Redesigning a minibinder for the high affinity nerve growth factor receptor

The target is the high affinity nerve growth factor receptor from Araneoidea, possibly a single domain of it.

Target sequence: MLPIRWMAPESITYGKFSLESDVWAYGVVLWEIFTLGKQPYYGHSNDEVVKLILQGILLSPPENSPPFICALMAGCWKTEVKDRFTFPEVYDMISPHIPDSRLVATPSQEDSDLRMDNENYLLPTGVTVLT

Starting binder: MNPYKIAELLLKSLEKNSDKAKEELKEELKKIFGDSPDVEKRVNKLIDKFLDYFKKKKKKLKKKK

Computed backbone of the complex, before any changes:
Amino acid sequence: MLPIRWMAPESITYGKFSLESDVWAYGVVLWEIFTLGKQPYYGHSNDEVVKLILQGILLSPPENSPPFICALMAGCWKTEVKDRFTFPEVYDMISPHIPDSRLVATPSQEDSDLRMDNENYLLPTGVTVLT
Amino acid sequence: MNPYKIAELLLKSLEKNSDKAKEELKEELKKIFGDSPDVEKRVNKLIDKFLDYFKKKKKKLKKKK
């Protein structure tokens, strides 16, 4: 069964799955996160959802969504692939806004050395390293 | 809530060797929405569906030869 509610228009119409349709799905998942897992196009059948997507009727960002999140979703849901955000563009939009906790870190050190993999890979160790 | 961090971790969960980013995303979502069994189940489902979608997509690209 196809995941209709996460599919870009070209996936529905032509069966094309690509990096560009992945960007569309990323936007839908982001929407689900900020609604705490509401169903995309809630209240509509799969057949209705197909029509909505092909008509260009988009999911609405949650009412209290930060403007940045709204902008990401809008760029992910461009009907034309050429107008849609790419993953590098999405990453470039995000990275300037990530809080920087690197009091002693350098860009090269952060790029190459994220190996705090003692026995618990999920969390940084409780040891503070100032070097 | 840090929406930028959530968006970053979601994006990083698509990369190869993304297990670390996936677990960090789960932890961030638990901090925001709670650590109840119901929330944890919904978060795991959401992330798994997302990754499964991309896995199917990559298999199709490989087979499109």

None of these binders has been made or tested; structures and outcomes alike are computed predictions.

1. In the starting binder, our first incumbent, L10F/L14A/F54A changes L10, which lies against target Y26, V29, L30 and I33, along with L14 on target F87 and F54 on target D22. The variant is predicted to bind more weakly and is dropped. It has no reliable pose; two truncations together may remove too much nonpolar surface.

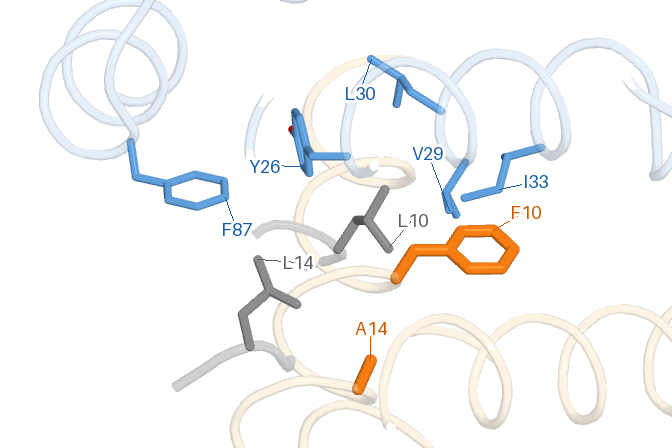
L10F and L14A overlaid on the earlier pose by target Y26, V29 and F87, with old side chains gray, new ones orange and target residues blue. Dashes in these pictures mark polar contacts in a single prediction; the description keeps to bonds found in a majority of the models.

2. L10F/F54I/K57R revisits L10 and F54 and replaces K57, which touches target F17 and D22 and hydrogen-bonds to the target's S18 backbone. The predicted advantage goes to the incumbent. The variant cannot be placed with confidence, so the cause stays unclear.

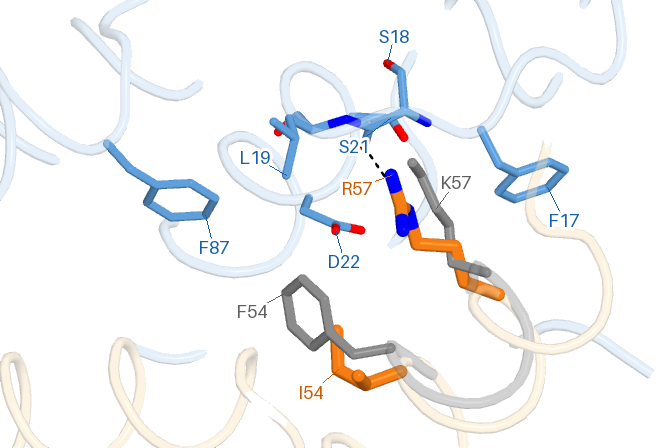
K57R and F54I near target F17, S18 and D22.

3. P3W/L11D/R42F alters P3, on target F34, P66 and I69; L11, among target Y26, F87, V90 and Y91; and R42, which grazes target L36. The modelled interface is much less stable, and the incumbent stays. No dependable pose emerges, but burying aspartate among nonpolar side chains is probably costly.

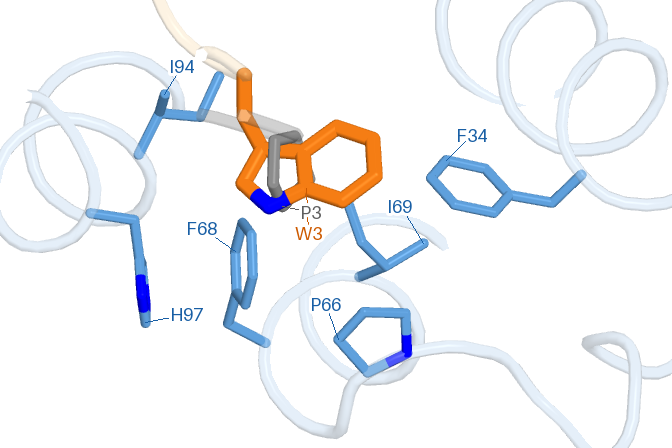
P3W near target F34, P66 and I69.

4. M1S/E8F/F33L changes M1, on target F34; E8, on target I94 and I98; and F33, on target L36. The binder's predicted grip tightens, making this the incumbent. The pose shifts, S1 lets go, L33 keeps its partner, and F8 adds target Y91. A ring plausibly suits that greasy patch better than a carboxylate, though the changes aren't separated.

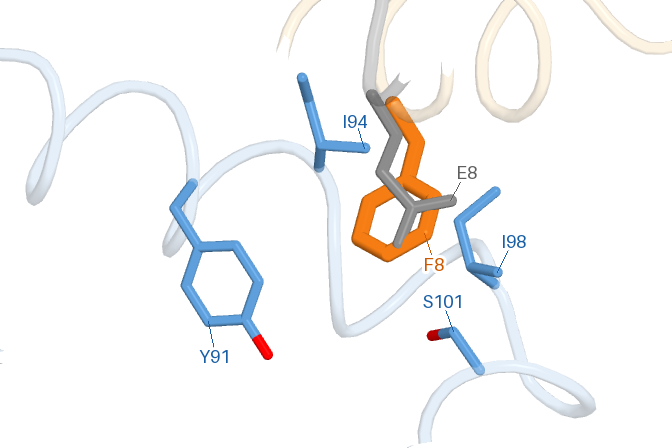
E8F near target Y91, I94 and I98.

5. Y4I/L11A/F50I shrinks Y4, on target F68 and H97; L11, in the pocket by target Y26 and Y91; and F50, on target W6 and V29. This variant is a much weaker predicted binder and is discarded. Without a trustworthy pose, we can only suspect that too much packing goes at once.

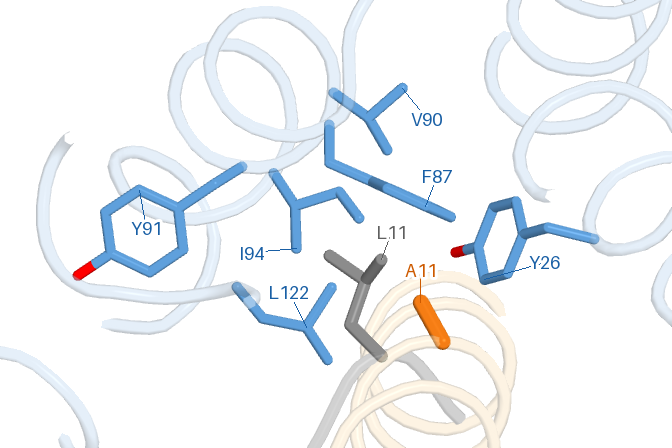
L11A overlaid on the earlier pose near target Y26, F87 and Y91.

6. N17D/L33Y/K60A changes N17, a loop residue with no lasting contact; L33, on target L36; and K60, which brushes target M1. Predicted binding is about tied, so the incumbent stays. In a shifted pose, Y33 hydrogen-bonds to the backbone of target I33 and F34, perhaps only repaying the cost of taking those groups out of water.

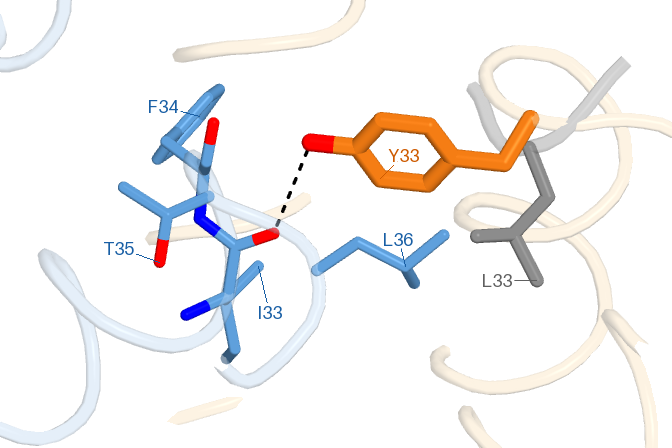
L33Y near target I33, F34 and L36.

7. K5R/I6E/K59F replaces K5, just reaching target I98; I6, resting on target F34; and K59, which has no regular partner. The interface is predicted to be far less stable, and the changes are dropped. The pose is uncertain, but a charge against target F34 is the likeliest offender.

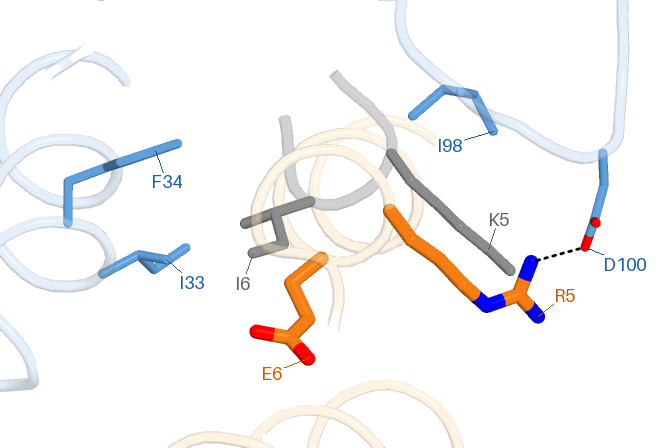
K5R and I6E near target F34 and I98.

8. F8H/K12H/F50L changes F8, on target Y91, I94 and I98; K12, which makes no lasting contact; and F50, on target W6 and V29. The computed grip loosens greatly, leaving the incumbent in place. No convincing pose results; histidine may be too polar for the patch F8 covers.

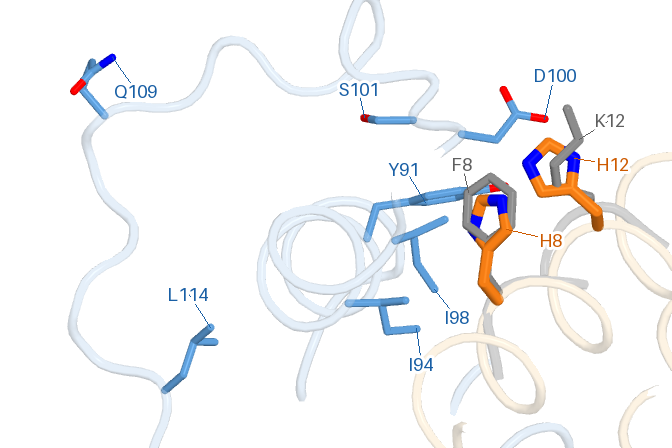
F8H and K12H near target Y91, I94 and I98.

9. V43L lengthens a third-helix residue that only skims target L36. The variant is a stronger predicted binder and becomes the incumbent. The pose shifts, L43 settles on target I33 and L36, and binder L46 reaches target W6. This change stands alone, and its extra reach probably fills a gap.

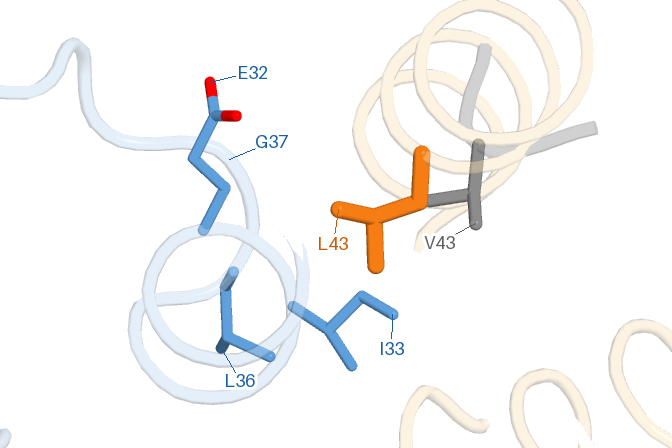
V43L near target I33 and L36.

10. P3Q/F8Y/L46R/K57R changes P3, on target F34 and I69; F8, on the patch around target I94; L46, on target W6 and E32; and K57, salt-bridged to target D22. The predicted advantage goes to the variant, which takes over. Q3 adds target P66, Y8 keeps target I94 and I98, and R57 retains the bridge. R46 forms a new one with target E32, an attractive but unisolated explanation.

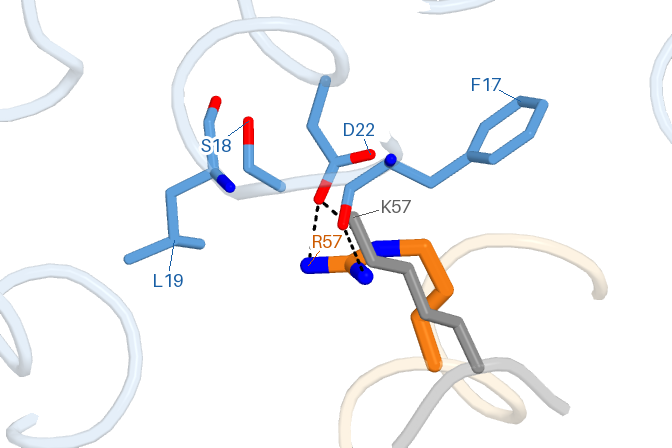
K57R near target F17, S18 and D22.

11. L10F/Y53M/F54A alters L10, on target Y26, V29 and L30; Y53, on target L2; and F54, on target L19, D22, F87 and L114. The modelled interface is more stable, and all three carry forward. F10 keeps the same partners, M53 adds target M1, and A54 nearly loses contact, so the contacts don't explain the gain well. L10F and F54A also appear in variant 1, which suggests that L14A or the earlier background hurts there.

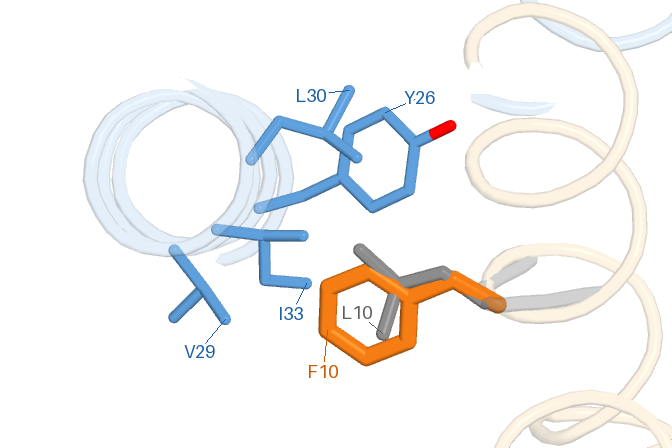
L10F near target Y26, V29 and L30.

12. Y4I replaces a first-helix ring lying on target P66, F68 and I69. The predicted grip loosens, so Y4 stays. I4 touches target F34, F68 and H97, while binder I6, A7 and K12 lose contacts. A compact, branched side chain probably seats this helix less well than a broad ring.

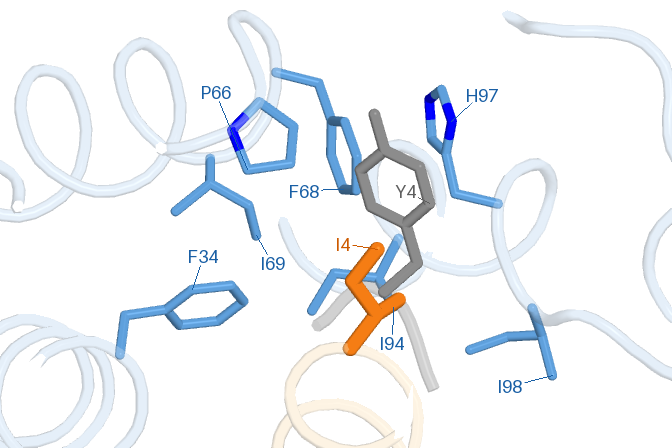
Y4I near target F34, P66, F68 and H97.

13. S1D/Y4Q/L43F/M53H changes S1, grazing target P66; Y4 again; L43, on target E32 and I33; and M53, on target M1 and L2. The variant is predicted to bind far more weakly and is set aside. D1 makes no lasting contact, F43 keeps its partners, H53 loses target M1, and Q4 touches target F34 and F68. Losing the Y4 ring likely contributes.

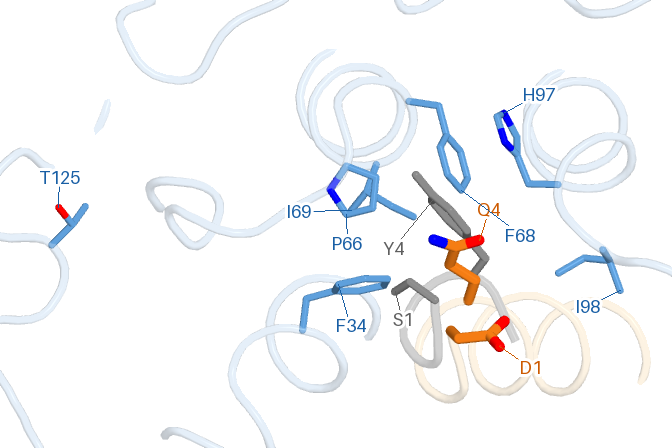
Y4Q and S1D near target F34, P66 and F68.

14. L29Y/I32M/L43I changes L29, on target I33; I32, on target L36; and L43, on target E32 and I33. The incumbent keeps a large predicted advantage. The pose shifts and M32 gains target I33, but Y29 hardly reaches it and I43 disengages. Isoleucine, branched near the backbone like the original valine, may lack leucine's reach here.

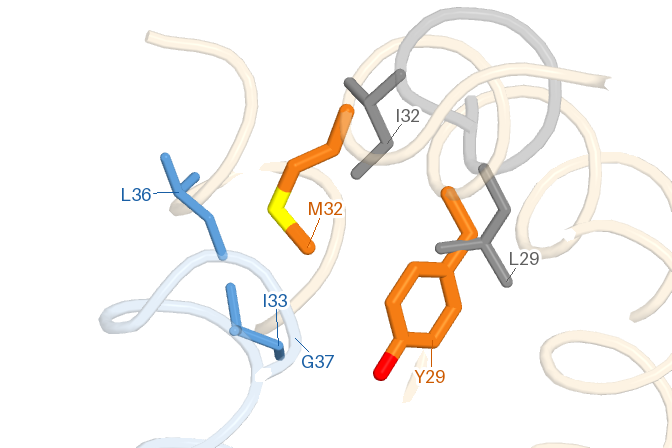
I32M and L29Y near target I33 and L36, with the old binder overlaid on the new pose.

15. Y4M/A7I/L33F changes Y4 once more; A7, which touches target L30 and hydrogen-bonds through its backbone to target Y26; and L33, on target L36. The computed interface is much less stable, and the incumbent stands. M4 touches target F68, I69 and H97, and I7 adds target I33, F34 and I94, yet binder I6, L29 and I32 lose contacts. Bulk at 7 may wedge the surfaces apart, compounding the loss of Y4.

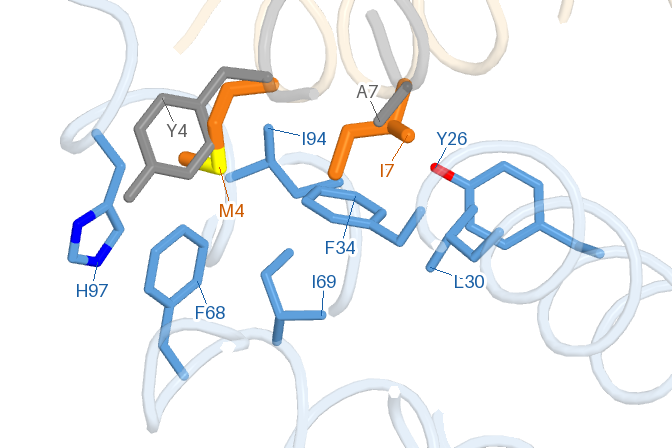
Y4M and A7I near target Y26, L30, F34 and F68.

16. L11A/F50I/A54V changes L11, on target Y26, F87, V90 and Y91; F50, on target D22, A25 and Y26; and A54, just short of target D22. The predicted grip tightens, and this becomes the incumbent. A11 keeps target Y26 and Y91, I50 sits on target A25 and V29, and V54 on target D22 and F87. Binder L14 and E15 gain contacts, suggesting a closer approach. Variant 5's loss may therefore reflect Y4I or its different background.

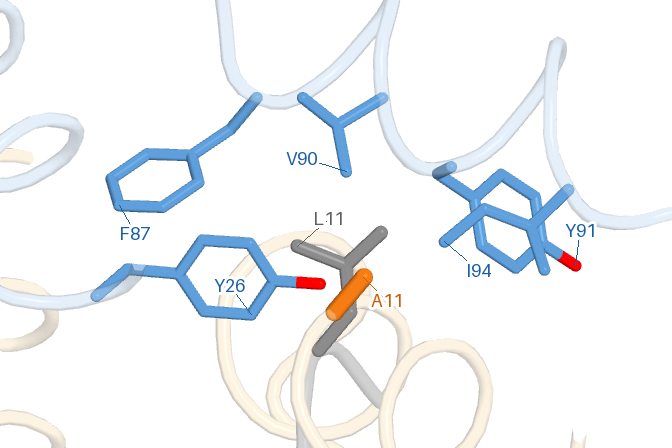
L11A near target Y26, F87 and Y91.

17. F10M/L14F/R46M replaces F10, on target Y26, V29 and L30; L14, on target Y26 and F87; and R46, salt-bridged to target E32. The variant is a far weaker predicted binder and is dropped. F14 spreads onto target D22, A25 and V29, but M10 loses target L30 and M46 cannot form the bridge. Those losses, or crowding by F14, may outweigh the added contact.

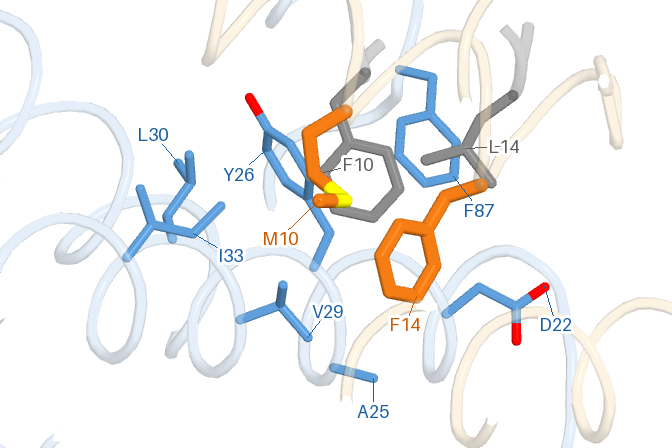
L14F and F10M near target Y26, V29, L30 and F87.

The best design is variant 16, with a confidently modelled interface and much stronger predicted binding than the start: SNQYKIAYLFAKSLEKNSDKAKEELKEELKKILGDSPDVEKRLNKRIDKILDMVKKRKKKLKKKK

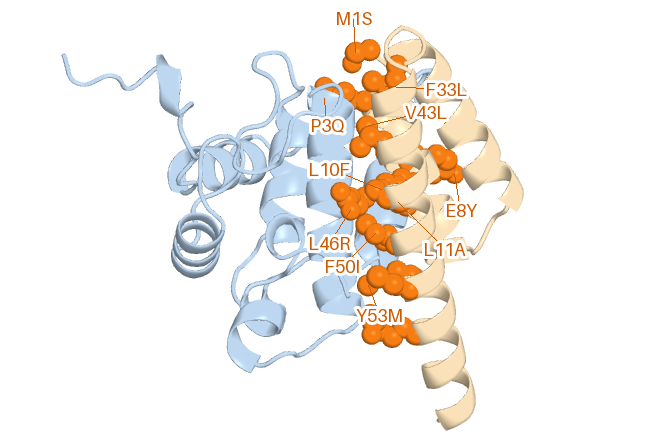
The final complex, with target pale blue, binder pale orange and changed side chains as orange spheres.

The predictions favor a binder whose first helix covers the target's nonpolar face: Y4 on target P66 and F68, I6 on target I33 and F34, an aromatic at 8 on target Y91, I94 and I98, and F10 and L14 around target Y26. Position 7 seems best kept small, and alanine can serve at 11. On the third helix they favor L43 against target I33, moderate nonpolar residues at 50, 53 and 54, and arginines at 46 and 57 paired with target E32 and D22.

They disfavor losing the ring at 4, acids at 6 or 11, histidine at 8, and side chains branched near the backbone at 43. Only V43L and Y4I are tried alone, so the other preferences are inferred from combinations, and a change that accompanies a predicted loss in one setting can accompany a gain in another.